# Shaping a minibinder against cyclic pyranopterin monophosphate synthase

The target is cyclic pyranopterin monophosphate synthase from Campylobacter jejuni, an enzyme of molybdenum cofactor biosynthesis. The site combines an exposed strand edge with a neighbouring helix that carries hydrophobic side chains and, toward one end, lysines.

Target sequence: MKLSHLDEKNHPKMVDVSDKNITSRIATASGMIYMSQEAFDVIKNNTAKKGPVLQTAIIAAIMGAKKTSEIIPMCHPLMLSKVETNIVEFVKECAFKLIVTVKCEGKTGVEMEALSGVSIGLLTIYDMIKAIDKSMRITDIVLESKEGGKSGKFVRS

Starting binder, 66 residues: GSSSSEEQNERFKKLLKELKKLRSDDDDDDDDGERALRFDDSEILLGMSEEEVREFVKYMSEAYSQ

Predicted starting complex, target first:
């Protein structure tokens, strides 16, 4: 058996660069928060007393994705490479949709990180506005898509 | 680990600038006023410790309350 790092003078092969165990893993999750007109207007106009609600929720979503393995017992620590967030306003329903996309180069999927990011982001909106509206509803936390694993791509229909 | 105060201040300013872009409806009138707020520059936040994030949230809140 030859050493894998022998130099080119004696044994120029045996430098092993394996990309087979690491793939690009991507997952997208979303969720909704519904509220009163008063709460919705406070968030939209950025007049909440506790500070900028949507920006704080974005920060919380990213940290929630990052810290998933600290809370979900079967998740292992991952080095996330990117967390994208989108927030869509639904004016007629007085609702916000938080969409979180997580990317990681690794051996496991990131769907739990995306779901956790959505969950914590929406809880942060609730926390910052609950003095105005305690009846807000967080609903429809779902996985929208995942890809990059051997089991193939998932897209919610 | 913590970085120097000068480096942390520069990171905080950059991050705040990116988060302020979430309210881009001032420049997006040709998009029919639709409010799709996107943030995709997460690298700074992913590199922060919990203590740095708490400090940034206070920094951000003060900037918006002023």
């Amino acid at each position: 058996m030859k050493l894998s790092h022998l130099d080119e003078k004696n044994h120029p092969k045996m430098v092993d660069v394996s990309d087979k165990n690491i793939t690009s893993r991507i997952a997208t999750a979303s969720g909704m928060i519904y509220m009163s007109q008063e709460a919705f207007d406070v968030i939209k106009n950025n007049t909440a007393k506790k500070g900028p609600v949507l920006q704080t929720a974005i920060i919380a979503a990213i940290m929630g994705a990052k810290k998933t393995s600290e809370i979900i017992p079967m998740c292992h620590p991952l080095m996330l490479s990117k967390v994208e967030t989108n927030i869509v306003e639904f004016v007629k329903e007085c609702a916000f949709k938080l969409i979180v996309t997580v990317k990681c180069e690794g051996k496991t999927g990131v769907e739990m990180e995306a779901l956790s990011g959505v969950s914590i982001g929406l809880l942060t909106i609730y926390d910052m506005i609950k003095a105005i509206d305690k009846s807000m509803r967080i609903t429809d936390i779902v996985l929208e898509s995942k890809e990059g694993g051997k089991s193939g791509k998932f897209v919610r229909s | 680990g913590s970085s120097s105060s000068e480096e942390q201040n520069e990171r905080f300013k950059k991050l705040l600038k990116e988060l302020k872009k979430l309210r881009s409806d001032d420049d997006d009138d040709d998009d029919d006023g639709e409010r799709a707020l996107r943030f995709d520059d997460s690298e700074i936040l992913l590199g922060m410790s919990e203590e740095e994030v708490r400090e940034f949230v206070k920094y951000m809140s003060e900037a918006y309350s002023q």

All structures and outcomes here reflect a computed view of the interface, and none is a laboratory measurement. Each variant applies its swaps to the best design so far and is compared with it.

## 1. F39Y+D40Q+M48E

Q: Binder F39 pairs its backbone with target T85 and rests against I58 and I62. Binder D40 lies beside target E84, and the M48 backbone hydrogen-bonds to target K66. Is this binder improved by F39Y+D40Q+M48E?

A: It appears not; predicted binding worsens greatly, and no reliable bound arrangement emerges. Burying a tyrosine hydroxyl among isoleucines may be costly, although the other swaps could share the blame.

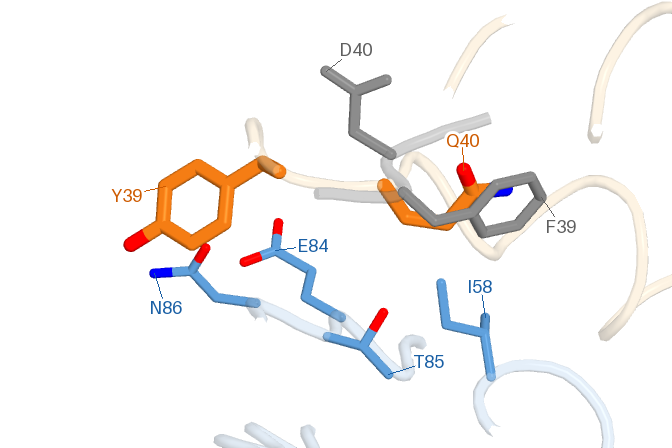
F39Y and D40Q near target I58, E84, T85 and N86, with the old binder overlaid on the new pose, old side chains gray, new ones orange and target residues blue. Only one of the repeated predictions is pictured each time, with dashes for its possible hydrogen bonds; the text counts only contacts that most of the models share.

## 2. D40E+F56D

Q: Binder D40 sits in a loop against target E84, while F56, in helix 3, touches target I59. Does D40E+F56D weaken the interaction?

A: Yes, the modelled interaction is far weaker, and the binder's placement becomes uncertain. D40E preserves the charge, so the likelier cause is F56D, which puts a carboxylate against a hydrophobic surface.

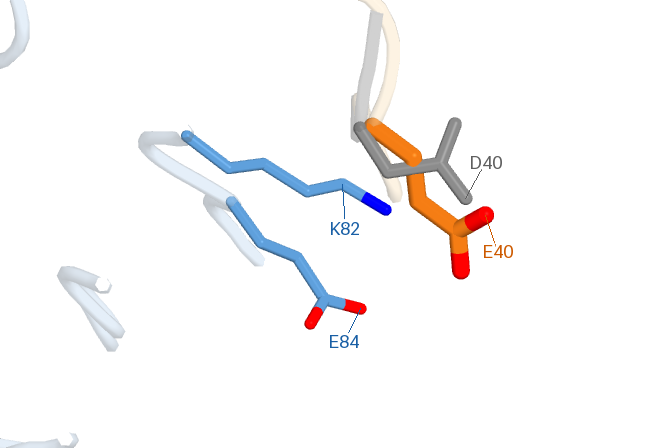
D40E beside target K82 and E84.

## 3. R23H+D40Y+V57I

Q: Binder R23 hydrogen-bonds from a loop to the backbone of target K44, D40 meets target E84, and V57 in helix 3 touches target I59. What happens to binding with R23H+D40Y+V57I?

A: It is predicted to weaken. H23 loses the hydrogen bond, while Y40 and I57 keep their partners. Binder D41 replaces S42 in bonding to target V83, and binder R38 leaves target N86, suggesting an unfavourable shift along the strand.

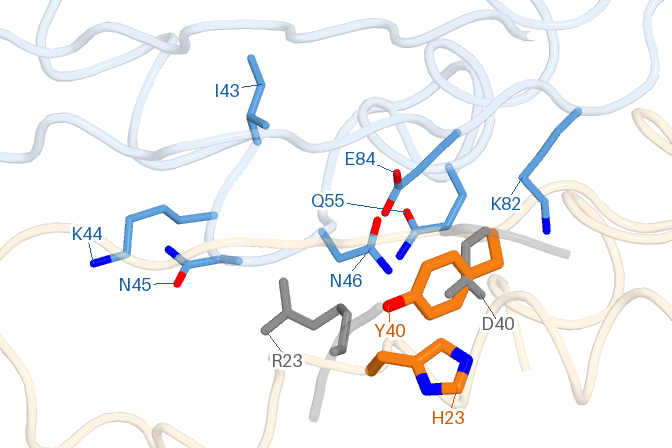
D40Y and R23H, with target residues including K44, Q55, K82 and E84.

## 4. A36T+E50D

Q: A36, on the binder's strand, grazes target I87. E50, in helix 3, forms a salt bridge with target K67 but also approaches the acidic E70. Does A36T+E50D make this a better binder?

A: Yes, the prediction improves, and both swaps carry forward. The shorter D50 keeps the salt bridge without the close approach to E70, and T36 lightly brushes target N86, I87 and V88. Reduced repulsion and threonine's preference for strands could both contribute.

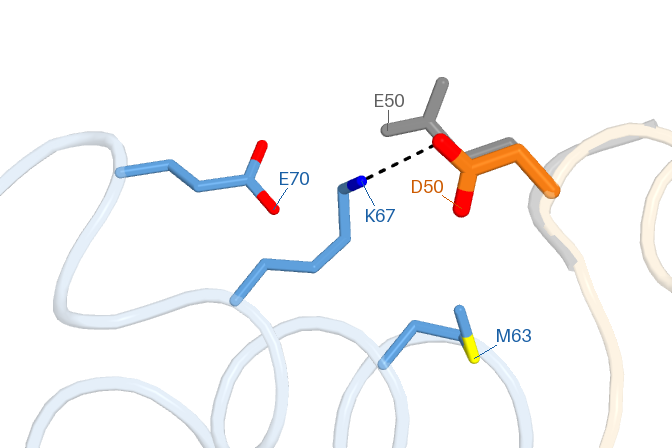
E50D with target M63, K67 and E70.

## 5. K13P+D29E

Q: Neither K13, in the binder's first helix, nor loop residue D29 has a lasting contact with the target. Is this binder improved by K13P+D29E?

A: It appears not; computed binding hardly changes. Neither new residue engages the target. Proline usually disrupts helices, but this position may be far enough from the interface for that to matter little.

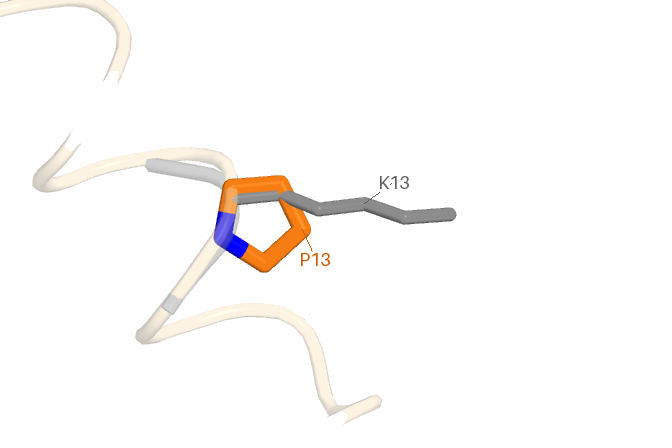
K13P, with no target residue close enough to show.

## 6. G33L+E34M+M60T

Q: In the binder's long loop, G33 skims target E89 and V91, and E34 touches target F90. M60, in helix 3, lies across target P52, Q55, T56 and I59. Does G33L+E34M+M60T weaken the interaction?

A: Yes, the predicted loss is large. L33 stays peripheral and M34 adds target V88 and E89, but T60 reaches only P52. Binder L22 also loses target Q55 and I58. Short, branched threonine probably cannot cover the helix as methionine does, though this swap is not tested alone.

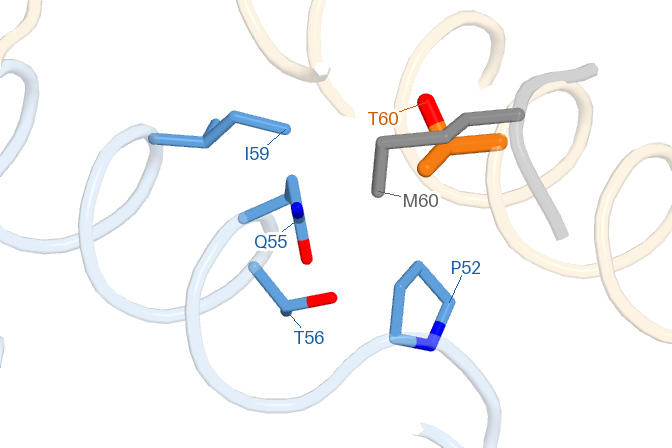
M60T against target P52, Q55, T56 and I59.

## 7. R23E+E34R

Q: In the best design so far, loop residue R23 has no stable partner, and E34 rests on target F90. What happens to binding if we go with R23E+E34R?

A: Nothing really; the prediction is roughly unchanged. E23 hydrogen-bonds to target N46 and Q55, and R34 touches target V88 and F90. Losses elsewhere, including binder L22's packing against target Q55 and I58, may offset these gains.

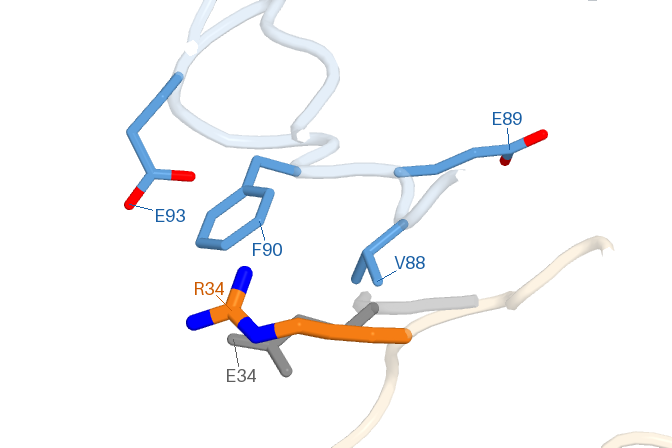
E34R near target V88, E89, F90 and E93.

## 8. D40R+L45V+G47W

Q: Binder D40 neighbours the like-charged target E84. In helix 2, L45 presses against target I59 and I62, and G47 just reaches target K66. Does D40R+L45V+G47W make this a better binder?

A: No, it is predicted to be a far worse one, with no dependable position on the target. Arginine could in principle attract E84, but valine may fall short of the isoleucines, and tryptophan may crowd the helix end. These effects cannot be separated.

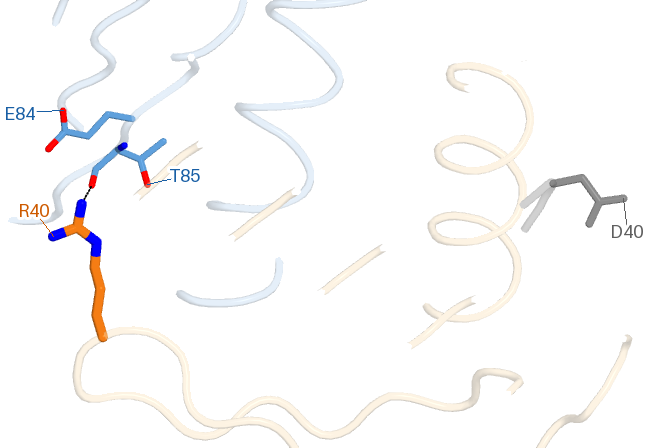
D40R near target E84 and T85, with the old binder overlaid on the new pose.

## 9. E34R+G47A+Y64F

Q: Binder E34 touches target F90, G47 grazes target K66, and Y64, late in helix 3, meets target N46 and P52. Is this binder improved by E34R+G47A+Y64F?

A: It appears so; modelled binding strengthens, and all three swaps carry forward. R34 and A47 keep the same neighbours, while F64 retains P52 and trades N46 for Q55. Phenylalanine may fit that surface better, and alanine may steady helix 2. E34R also appears in the neutral variant 7, making it a less likely explanation.

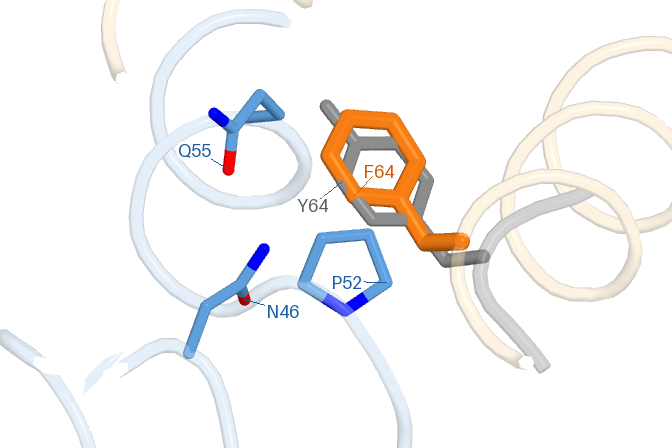
Y64F with target N46, P52 and Q55.

## 10. D29E+G33D+S49T

Q: Binder loop residues D29, G33 and S49 currently make no persistent target contacts. Does D29E+G33D+S49T weaken the interaction?

A: No, the computed interaction is essentially unaffected. E29 and T49 remain free, while D33 gains a backbone hydrogen bond with target V91 and a salt bridge with K92. The cost of ordering a flexible loop may cancel their benefit.

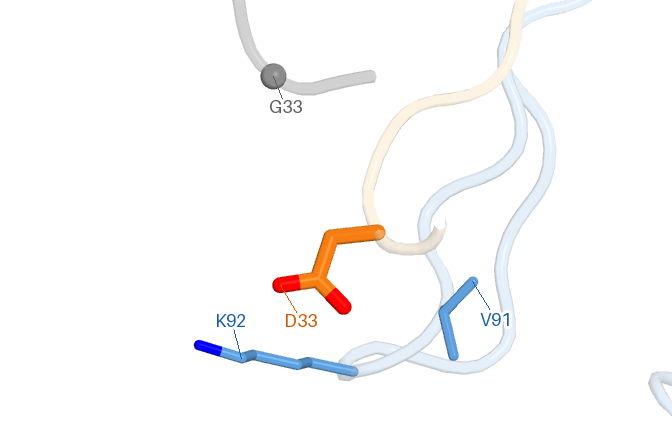
G33D beside target V91 and K92, with the old binder overlaid on the new pose.

## 11. K17D+G33D+S61T

Q: Binder K17, in helix 1, and G33 have no regular target partners. S61, in helix 3, skims target K50 and P52. What happens to binding with K17D+G33D+S61T?

A: It is expected to stay about the same. D33 again engages target V91 and K92, and T61 settles against P52, while binder T36 loses its packing on target N86. Extending the strand pairing again seems to add little.

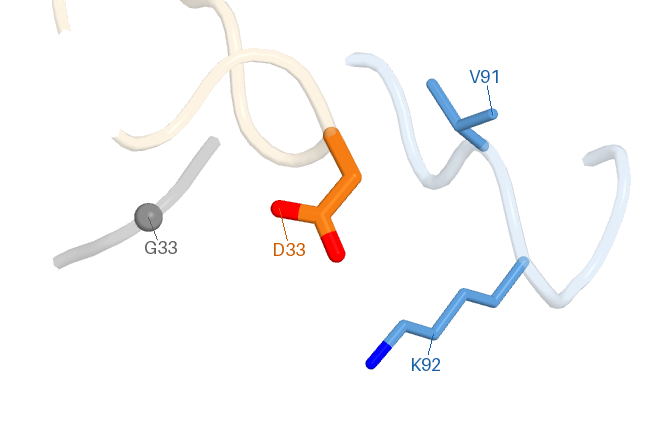
G33D with target V91 and K92, the old binder superimposed on the new pose.

## 12. K21N+D29E+D32E

Q: Binder K21 lies in helix 1, and D29 and D32 in the long loop, all without sustained target contact. Does K21N+D29E+D32E make this a better binder?

A: Yes, though the predicted gain is slight. This becomes the best design so far. None of the new residues holds on to the target, so the contacts do not explain the gain.

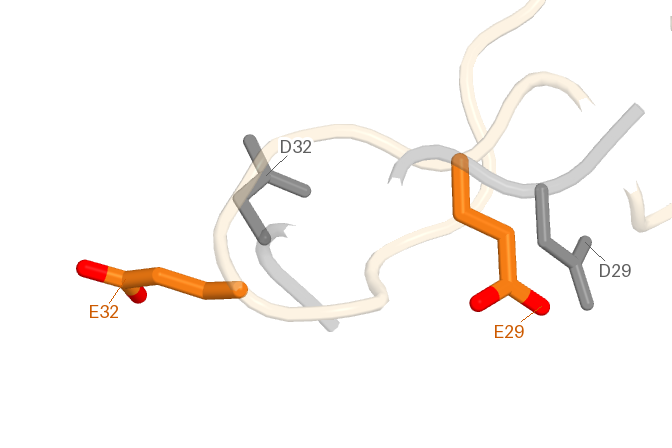
D32E and D29E, with no target residue near enough to draw.

## 13. S24V+R34E+S61N

Q: Binder loop residue S24 is free of the target, R34 lies on target V88 and F90, and S61 brushes target K50, G51 and P52. Is this binder improved by S24V+R34E+S61N?

A: It appears not; predicted binding stays level. The swapped positions keep their contact patterns, although binder L22 loses target Q55. Arginine and glutamate may both pack at position 34 through their methylene groups, leaving charge unimportant.

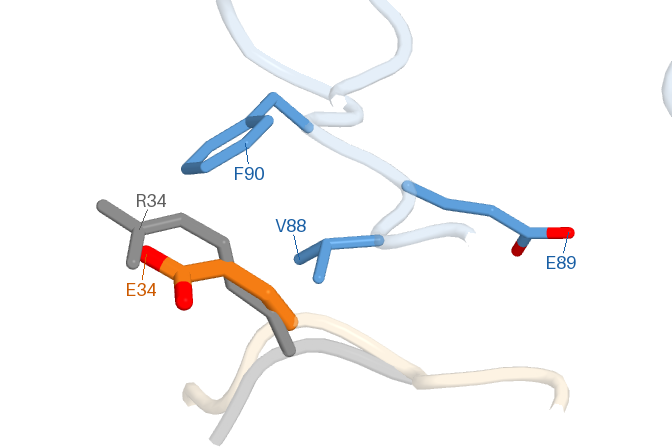
R34E against target V88, E89 and F90.

## 14. K20M+S24V+V53A

Q: Binder K20, in helix 1, and S24 lack stable target partners, while V53, in helix 3, sits against target M63. Does K20M+S24V+V53A weaken the interaction?

A: Yes, it weakens the modelled interaction. M20 and V24 stay unengaged, and A53 still touches M63, but probably covers it less well. Binder L19 also loses a backbone hydrogen bond to target Q55, and binder L22 its packing there, so V53A may not be the whole cause.

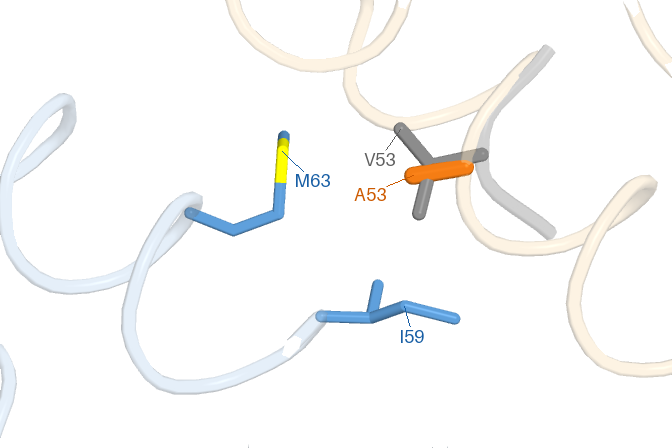
V53A near target I59 and M63.

## 15. E18G+R23E+D41R

Q: Binder E18, in helix 1, and loop residues R23 and D41 have no lasting hold on the target. What happens to binding if we go with E18G+R23E+D41R?

A: Very little, according to the prediction. None of the replacements finds a steady partner, though binder D40 gains a backbone hydrogen bond to target K82 and binder S42 meets target I62. The charge reversals are probably tolerated because these side chains remain in solvent.

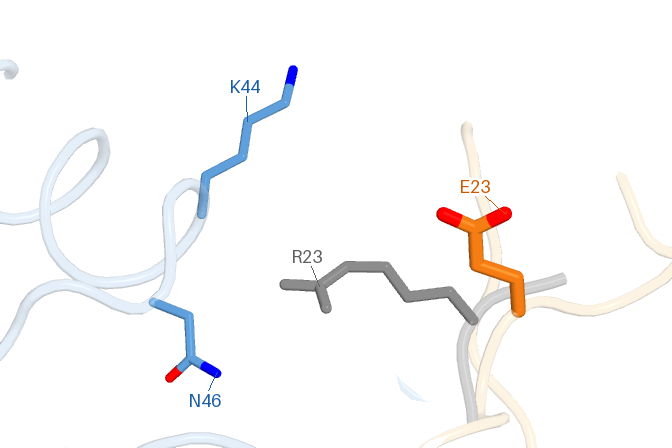
R23E with target K44 and N46.

## 16. K13E+R34E+S61T

Q: Binder K13 is away from the interface, R34 contacts target V88 and F90, and S61 grazes the target loop from K50 to P52. Does K13E+R34E+S61T make this a better binder?

A: No, its computed binding is much the same. E13 stays free, E34 keeps only F90, and T61 leans on P52. As in variants 11 and 13, these edges of the site seem permissive.

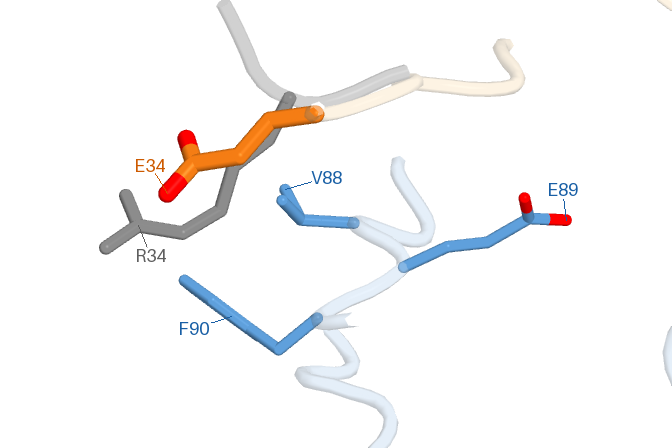
R34E beside target V88, E89 and F90.

## 17. R34Y+F56Y+M60Y

Q: Binder R34 touches target V88 and F90, F56 rests on target I59, and M60 spans target P52, Q55, T56 and I59. Is this binder improved by R34Y+F56Y+M60Y?

A: It appears not; predicted binding worsens sharply. Y34 keeps only V88, Y56 stays on I59, and Y60 loses T56. Binder L19 and L22 also lose target Q55 and I58, respectively. Rigid rings with polar tips may disturb the packing around I59, although no single swap is isolated.

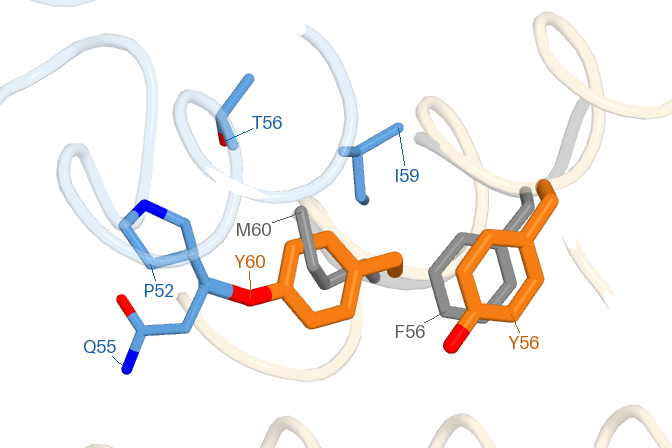
M60Y and F56Y against target P52, Q55, T56 and I59.

## The resulting design

The overall best is variant 12, which carries K21N+D29E+D32E+E34R+A36T+G47A+E50D+Y64F relative to the start. It is predicted to bind far better than the starting design, and its interface is modelled with confidence.

Final sequence: GSSSSEEQNERFKKLLKELKNLRSDDDDEDDEGRRTLRFDDSEILLAMSDEEVREFVKYMSEAFSQ

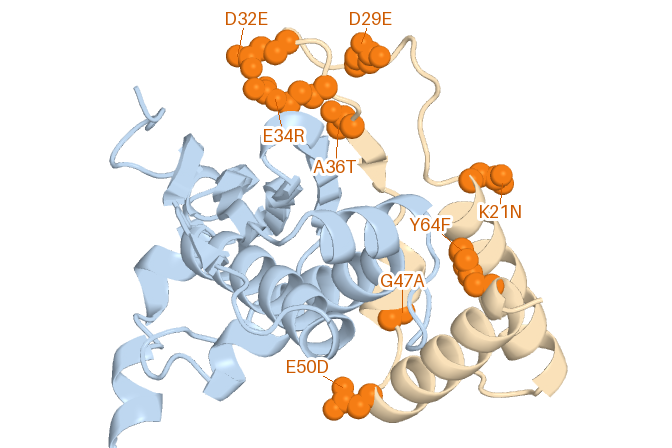
The whole final complex, with the target pale blue, the binder pale orange and side chains that differ from the start as orange spheres.

## What this target wants from a binder

The predictions favour hydrophobic cover over target I58, I59, I62 and M63. The binder supplies it with leucines at 19, 22, 45 and 46, phenylalanines at 39 and 56, valines at 53 and 57, and a flexible methionine at 60. F64 extends the cover near target P52 and Q55.

Alongside this patch, the backbones of binder R35, L37 and F39 pair with target E89, I87 and T85, and a strand-friendly threonine suits position 36. Salt bridges join binder R35 to target E89, R38 to target E84, and D50 to target K67, where a short acid appears to avoid target E70.

Because the swaps come in groups, advice on single positions is inference. The predictions argue against adding polar groups at binder positions 39 and 56, shrinking 45 or 53, placing a bulky ring at 47, or replacing M60 with threonine or tyrosine. Every variant that changes D40 fares worse, but each also alters a hydrophobic contact, so its role remains unresolved. Extra loop contacts and charge reversals at the rim bring little, and the predictions favour preserving the hydrophobic fit and the paired strand first.